The target is a bacterial DUF1579 domain-containing protein.

Target sequence: MTVGMNPALATLDRAVGIWTVTGSHPYLPGRTLRGRVAFDRIEGGAFVRMHSTMDDPEIPEGVAIFGTDDADNACTMLYFDVRGVARKYDVVLHADGFTWSRDAPQFAQRFRVTISKDGHTMEGEGTMKKDGPTWEPDLRLSYVRASK

Starting nanobody, numbered sequentially along the chain: QVQLVESGGGSVQAGGSLRLSCAASGNIKSLLGVGWFRQAPGKEREGVAALYRFDNFRYYADSVKGRFTVSLDNAKNTVYLQMNSLKPEDTALYYCAATETLKLDLILDTSQYKYWGQGTQVTVSA

A model of the two together, with the target as the first chain:
């Protein structure tokens, strides 16, 4: 590994590549969401970038950067989209995937990605909490690694 | 179907504040955009503020940024517009609007909205 590589992000290497996604959201009933998501190491491997492009015009296109805070080794994701949104998510890396989460006034989010054993599929399941104490379904995505 | 009922309009002196409310009823779970529009006499209806329910992002017209805040109380199915530092130029009939679908870059465009309230008058005197 070169000097720029960040080994704390090693679990994300299993997600590196290009994925065709399909999904659903409770606020878009009866609609199948479609798009592509790409993960790649950037800046000599110091970070992992996730770039999302969704066909549905109601879903903002965005980019996220996974990195670590050297003060406490916490993994974070900085999220940006075409609306000028900038959000910071906490990240937990698991043996079989990863989770990002953000607590904000009136809108908390969690999204868990589980990577298949053979590395060809992933499943994402989101939950959200709004004004009450209850977590509700949010975005769901199925990822299939692109063949070429 | 969705019904929207506005309230909270009135008269106020410049520099004052008002809070508008919009009670939503019917099949509201599928609403993706909710917001506020206004129409001054002799002018076209224009977007003021809107909330994108997918991720709670809030949009504002440049003329109201920093002075107005849109919010949603999901438990009461009510959209609010908090209007601070009001100016005579804010005098208008204010409408609540909602829609199931929209293009994000047009979230403040009237063409995107399917459901409309009857409006509530805001009058700001010098």
């Amino acid at each position: 590994m070169t000097v720029g590589m960040n080994p704390a992000l090693a679990t994300l290497d299993r997600a590196v590549g290009i994925w065709t996604v399909t999904g659903s959201h409770p606020y878009l009933p009866g609609r199948t969401l479609r798009g592509r998501v790409a993960f790649d190491r950037i800046e000599g491997g110091a970070f992992v970038r996730m770039h999302s492009t969704m066909d549905d015009p109601e879903i903002p296109e965005g980019v996220a950067i996974f990195g670590t805070d050297d003060a406490d080794n916490a993994c974070t994701m900085l999220y940006f989209d075409v609306r000028g949104v900038a959000r910071k998510y906490d990240v937990v890396l698991h043996a079989d995937g990863f989770t990002w989460s953000r607590d904000a006034p009136q809108f908390a989010q969690r999204f868990r990605v589980t990577i298949s054993k053979d590395g060809h599929t992933m499943e994402g399941e989101g939950t959200m909490k709004k004004d009450g104490p209850t977590w509700e379904p949010d975005l769901r995505l199925s990822y299939v690694r692109a063949s070429k | 179907q969705v019904q929207l009922v506005e309230s909270g309009g009135g008269s106020v002196q410049a520099g004052g504040s008002l809070r508008l409310s919009c009670a939503a009823s019917g099949n509201i779970k599928s609403l993706l955009g909710v917001g506020w529009f206004r129409q001054a006499p002799g002018k076209e209806r224009e977007g003021v503020a809107a909330l994108y329910r997918f991720d709670n992002f809030r949009y504002y017209a440049d003329s109201v940024k920093g002075r107005f805040t849109v919010s949603l109380d999901n438990a009461k199915n009510t959209v609010y517009l908090q209007m601070n530092s009001l100016k005579p130029e804010d005098t208008a009939l204010y409408y609540c609007a909602a829609t199931e679908t929209l293009k994000l870059d047009l979230i403040l465009d009237t063409s995107q909205y399917k459901y409309w309230g009857q409006g509530t008058q805001v009058t700001v005197s010098a």

Every structure and outcome here comes from computation, and no affinity has been measured.

The first mutant carries Phe54→Gly in the binder's CDR2 loop, where the phenylalanine rests against the target's His25 and Ile59. Is it predicted to strengthen or weaken binding? It is predicted to weaken it, so the starting design remains the reference, the best design so far. The mutant has no reliable pose. Glycine removes the side chain and loosens the backbone, probably leaving this hydrophobic patch uncovered.

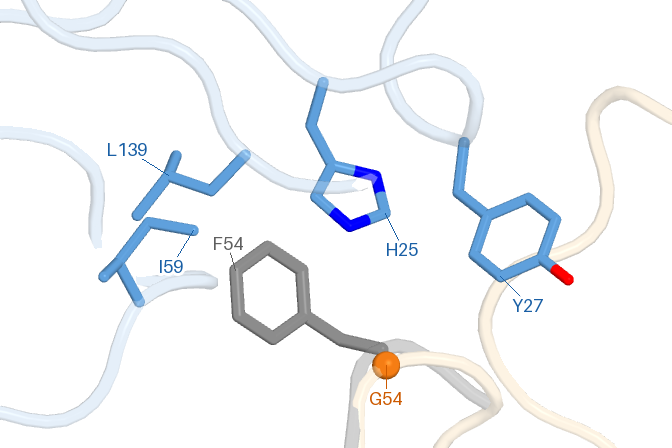
Phe54→Gly laid onto the reference pose near target His25, Tyr27 and Ile59, with the old side chain gray, the new one orange and target residues blue. Dashes in these pictures mark polar contacts in a single prediction; the description keeps to bonds found in a majority of the models.

Next door, binder Arg53 lies against the target's Tyr27 and hydrogen-bonds through its backbone to Lys130. Is the Arg53→Glu mutant expected to bind more tightly than the reference? No, less tightly. Its placement is uncertain, but a shorter, negatively charged side chain may be a poorer cover for the tyrosine ring.

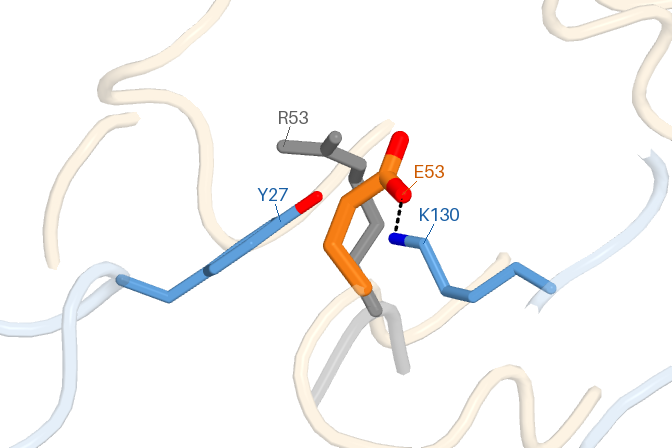
Arg53→Glu beside target Tyr27 and Lys130.

Binder Asp55, also in CDR2, forms salt bridges with the target's Arg83 and Arg87 and touches Phe107. Is complex formation favoured or disfavoured by Asp55→Glu together with Arg53→Ser, at the residue on target Tyr27? Disfavoured, in the prediction, and no dependable pose emerges. Serine offers little packing surface, while glutamate keeps the charge but holds it farther out. Either could be responsible.

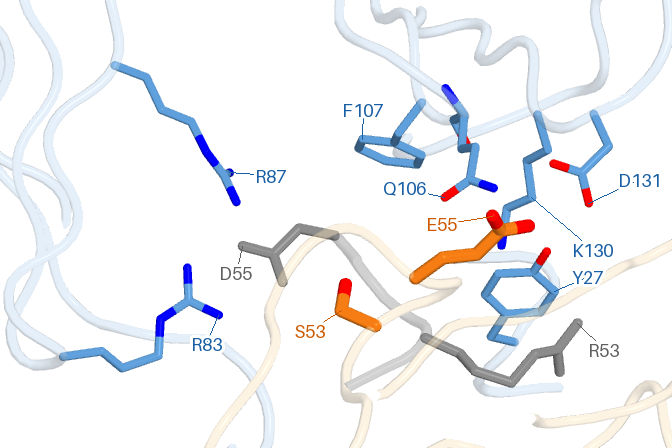
Arg53→Ser and Asp55→Glu laid onto the reference pose, with target Tyr27, Arg83, Arg87, Phe107 and Lys130.

Phe54→Tyr adds a hydroxyl to the binder ring that meets target His25 and Ile59. Should predicted binding strengthen or weaken? It weakens, and the model cannot settle on a pose. The site may lack room for the extra length, or a partner for a buried polar group.

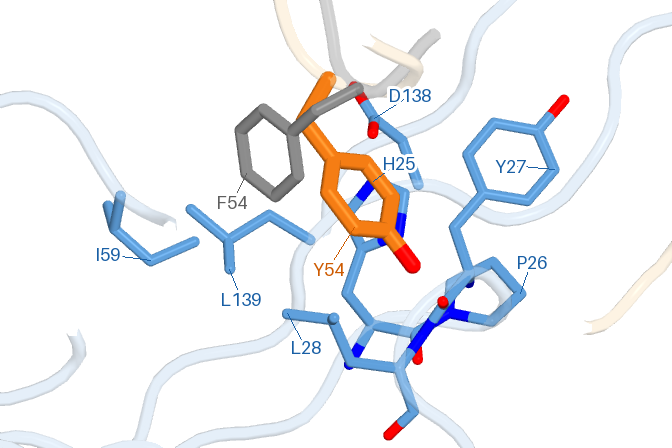
Phe54→Tyr laid onto the reference pose among target His25, Tyr27, Leu28 and Ile59.

Arg53→Ile puts a branched hydrocarbon at the binder position touching target Tyr27 and Lys130. Does this mutant bind more tightly than the reference? No, it is predicted to bind less tightly. There is no trustworthy pose to explain why, though hydrophobicity alone seems unable to replace arginine with these neighbours in place.

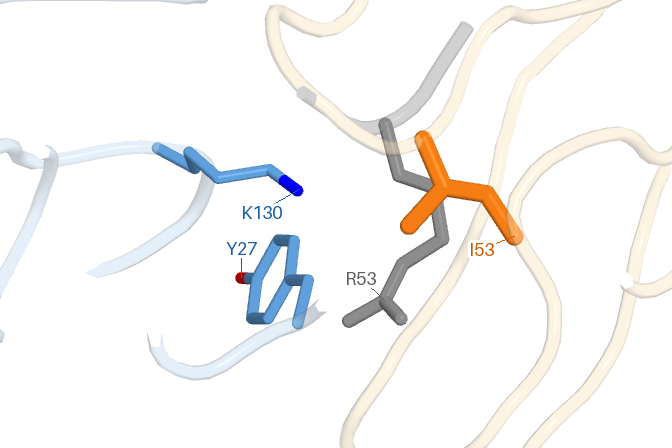
Arg53→Ile next to target Tyr27 and Lys130.

In the binder's CDR3, Lys103 only grazes the target's Pro57. Does Lys103→Leu favour or disfavour the modelled complex? It disfavours it, leaving the pose in doubt. So light a contact hardly explains the loss. The lysine's charge may suit this acidic target loop, which includes Glu58 and Glu61.

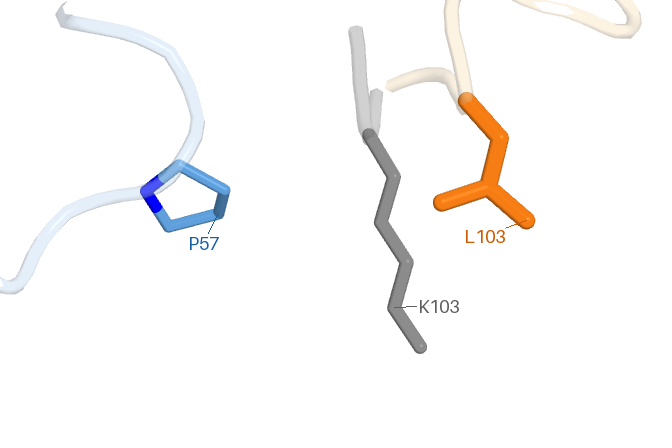
Lys103→Leu near target Pro57.

Binder Tyr52, in CDR2, leans on the target's Glu58 and hydrogen-bonds to its backbone, while Asp55 pairs with target Arg83 and Arg87. Are Tyr52→Arg and Asp55→Leu together predicted to strengthen or weaken binding? To weaken it, with no credible pose. Leucine cannot form the salt bridges, and arginine may not reproduce the tyrosine's hydrogen bond, but the two effects cannot be separated.

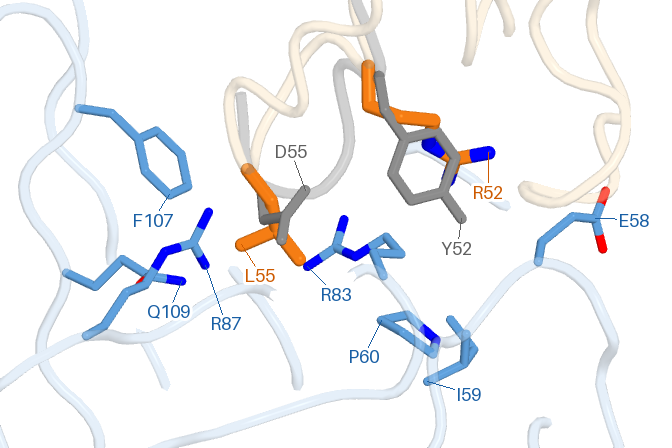
Tyr52→Arg and Asp55→Leu laid onto the reference pose, with target Glu58, Arg83, Arg87 and Phe107.

Asp105, in the binder's CDR3, makes no lasting contact with the target. Is the charge-reversed Asp105→Arg mutant expected to bind more tightly than the reference? Yes, more tightly, and it becomes the new reference. The arginine has no steady partner either, but CDR2 gains contacts: Arg53 forms a salt bridge with target Asp131, Phe54 reaches target Tyr27, and Asn56 hydrogen-bonds to the backbone of target Lys130. The benefit seems indirect, perhaps from removing a negative charge near the target's acidic loop.

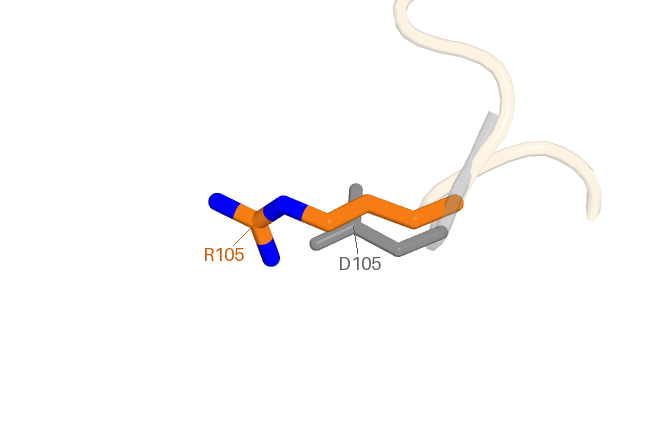
Asp105→Arg, with no target residue close enough to be drawn.

In this reference, binder Tyr52 still bonds to the backbone of target Glu58, and Phe54 sits among target His25, Tyr27, Leu28 and Ile59. Is complex formation favoured or disfavoured by Tyr52→Asn with Phe54→Ile? Strongly disfavoured, according to the prediction, which yields no secure pose. Asparagine is probably too short to make the tyrosine's hydrogen bond, although it is not tested alone.

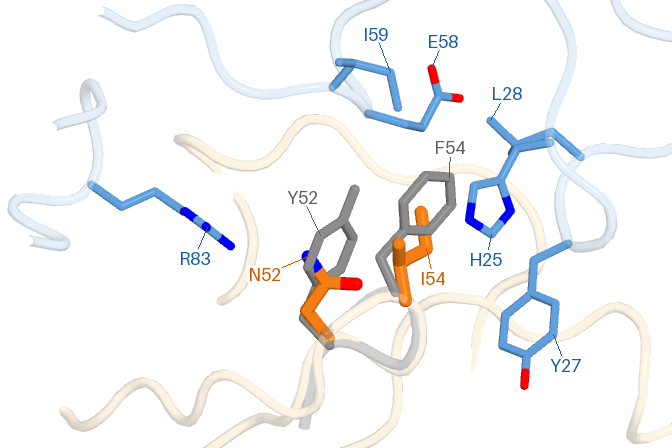
Tyr52→Asn and Phe54→Ile near target His25, Tyr27, Leu28, Glu58 and Ile59.

Now Phe54→Ile is paired with Arg53→Ile. Both binder residues touch target Tyr27, and the arginine also pairs with target Asp131 while lying close to the like charge of Lys130. Will predicted binding strengthen or weaken? Neither; it stays about the same, and the reference is kept.

Ile53 retains the Tyr27 packing and the backbone bond to Lys130, shedding both the salt bridge and the repulsion. Ile54 touches target His25, Tyr27 and Leu28 but no longer Ile59. Binder Asn56 switches its backbone partner from target Lys130 to Gln106, and Leu104 loses a backbone bond to target Pro57. Since Arg53→Ile alone hurt the starting design, its effect appears to depend on the surrounding residues. Isoleucine is tolerated at 54 here, which points toward Tyr52→Asn as the previous mutant's problem.

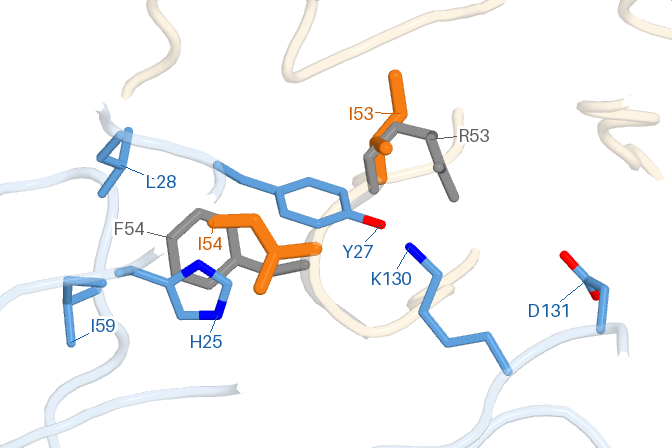
Arg53→Ile and Phe54→Ile with target His25, Tyr27, Leu28, Ile59, Lys130 and Asp131.

Lys29, in the binder's CDR1, has no consistent contact with the target. Does the Lys29→Leu mutant bind more tightly than the reference? No, it is predicted to bind about as tightly, and the edit is dropped. Leucine also stays clear of the target, which probably explains the indifference. Binder Asn56 again switches from target Lys130 to Gln106, and the salt bridge from Arg53 to target Asp131 disappears, suggesting that this bridge is dispensable.

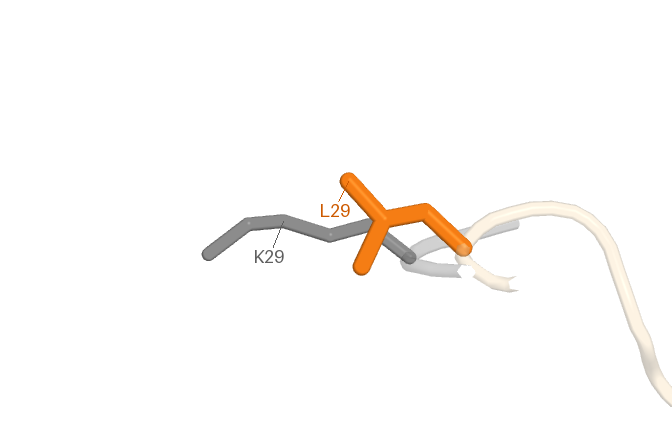
Lys29→Leu, with no target residue near enough to show.

Binder Leu32, in CDR1, presses against target Glu58, and Asp55 holds target Arg83 and Arg87 beside Phe107. Do Leu32→His and Asp55→Ile favour or disfavour the modelled complex? They disfavour it heavily, and no convincing pose remains. Isoleucine would leave the arginines without their acidic partner, while histidine brings a polar ring to a packing position. Both may contribute.

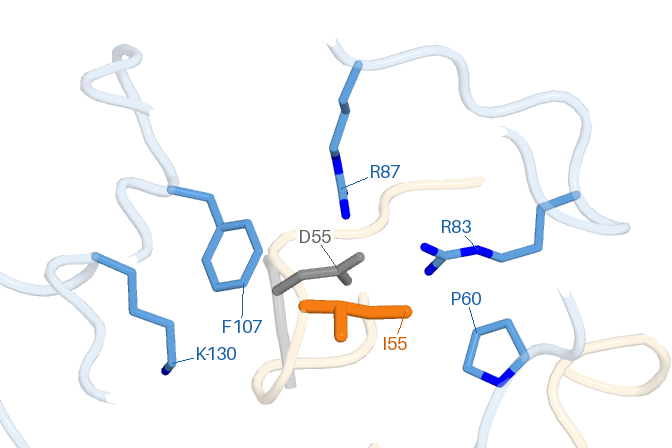
Asp55→Ile laid onto the reference pose near target Arg83, Arg87 and Phe107.

Leu104, in the binder's CDR3, nestles against target Pro60 and Arg83 and makes a backbone-to-backbone hydrogen bond with Pro57. Is Leu104→Val predicted to strengthen or weaken binding? To strengthen it, and this mutant takes over as the reference. Valine keeps all those contacts. Binder Arg105 now touches target Val82 and Asn56 bonds to the backbone of target Gln106, while Arg53 and framework Asn74 give up their salt bridge and packing, respectively, with target Asp131. The shorter, β-branched side chain may let CDR3 seat more snugly.

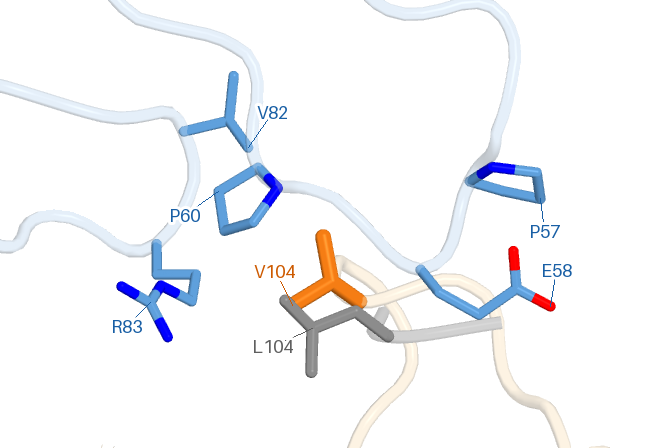
Leu104→Val among target Pro57, Glu58, Pro60, Val82 and Arg83.

Binder Phe54 covers target His25, Tyr27, Leu28 and Ile59, whereas Gln112 in CDR3 has no steady contact. Is a mutant with Phe54→Ile and Gln112→Phe expected to bind more tightly than the reference? Yes, more tightly, so both edits are carried into a new reference. Ile54 packs against just His25 and Tyr27, and Phe112 does not engage the target. The contacts do not explain the gain, and neither edit can be credited alone.

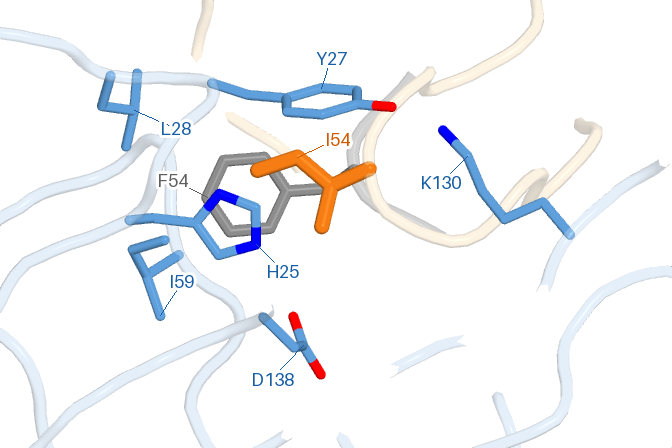
Phe54→Ile beside target His25, Tyr27, Leu28 and Ile59.

Binder Leu32 now lies against target Leu28 and Glu58, while Asn56 in CDR2 hydrogen-bonds to target Asp131 and the backbone of Gln106. Is complex formation favoured or disfavoured by Leu32→Ile with Asn56→Tyr? The prediction disfavours it by a wide margin.

The pose shifts. Ile32 merely brushes target Tyr27 and Leu28, and Tyr56 bonds to target Gln106 and packs against it and Phe107, but lets go of Asp131. Binder Tyr52, Asn74 and Lys103 lose their links to target Glu58, Asp131 and Pro57, respectively, and binder Asp73 comes near the like-charged Asp131. The bulky tyrosine, the altered branching at 32, or both may push the binder out of register.

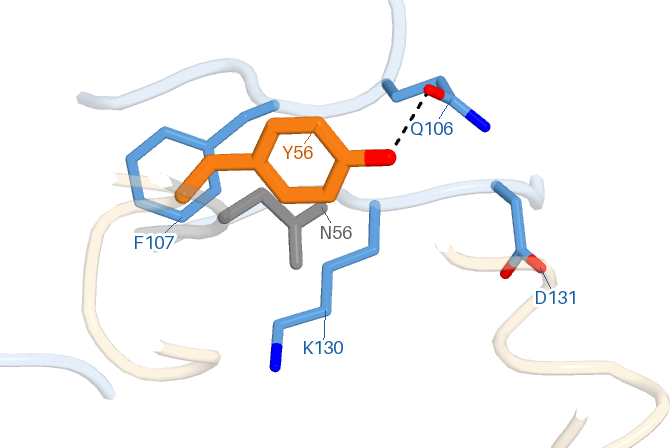
Asn56→Tyr with target Gln106, Phe107, Lys130 and Asp131.

Phe57, in the binder's CDR2, lies across the target's strand residue Val85 and nearby Arg83. Does Phe57→Leu strengthen or weaken predicted binding? It weakens it, and the reference stands. Leucine touches the same residues, while binder Asn74 loses its hydrogen bond to target Asp131. A broad, flat ring probably covers the valine and arginine better.

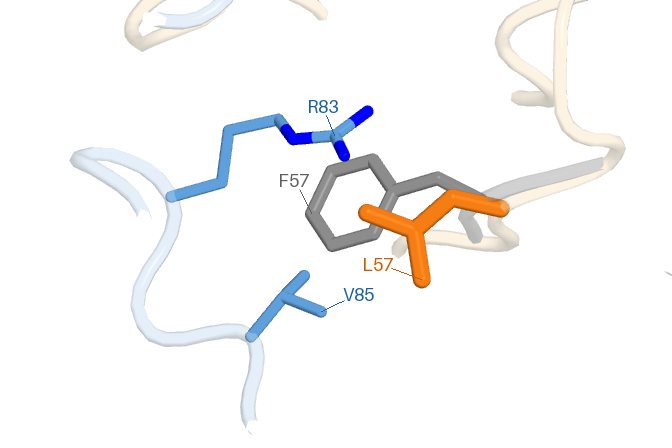
Phe57→Leu against target Arg83 and Val85.

The best design overall therefore carries Phe54→Ile, Leu104→Val, Asp105→Arg and Gln112→Phe. Its predicted binding is far better than that of the start, and its interface is modelled with confidence.

Final sequence: QVQLVESGGGSVQAGGSLRLSCAASGNIKSLLGVGWFRQAPGKEREGVAALYRIDNFRYYADSVKGRFTVSLDNAKNTVYLQMNSLKPEDTALYYCAATETLKVRLILDTSFYKYWGQGTQVTVSA

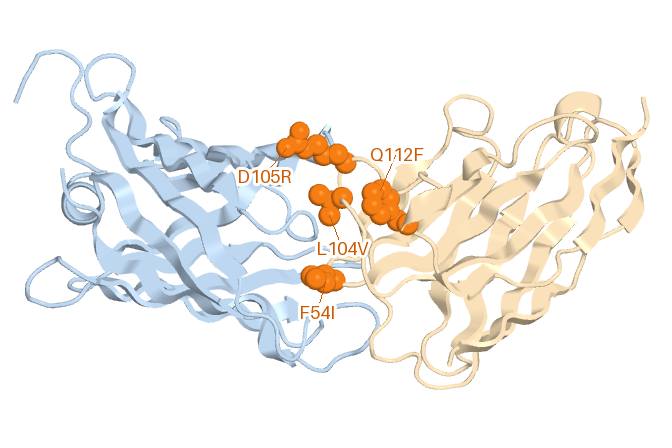
The whole final complex, with the target pale blue, the binder pale orange and side chains that differ from the start as orange spheres.

The predictions favour a binder whose CDR2 carries most of the interface. Keep Asp55 facing target Arg83 and Arg87, and Tyr52 bonding to the backbone of target Glu58. Every mutant that changes either fares worse, although always with a second edit present. Position 54 suits a nonpolar side chain, phenylalanine or isoleucine, against target His25 and Tyr27, and position 57 prefers an aromatic ring over target Arg83 and Val85. Arginine is the safer choice at 53, as isoleucine is tolerated only alongside other edits. Binder Asn56, Arg58 and Asn74 supply hydrogen bonds around target Gln106 and Asp131, and Leu32 packs against target Leu28 and Glu58.

In CDR3, the predictions favour a compact Val104 against target Pro60, flanked by positive charges: Lys103 by target Pro57, and Arg105, which in the final model touches target Val82 and forms a salt bridge with Glu61. They argue against glycine or tyrosine at 54, glutamate at 53, leucine at 57 or 103, and aspartate at 105, and they suggest caution with added bulk at 56 or any replacement of Leu32.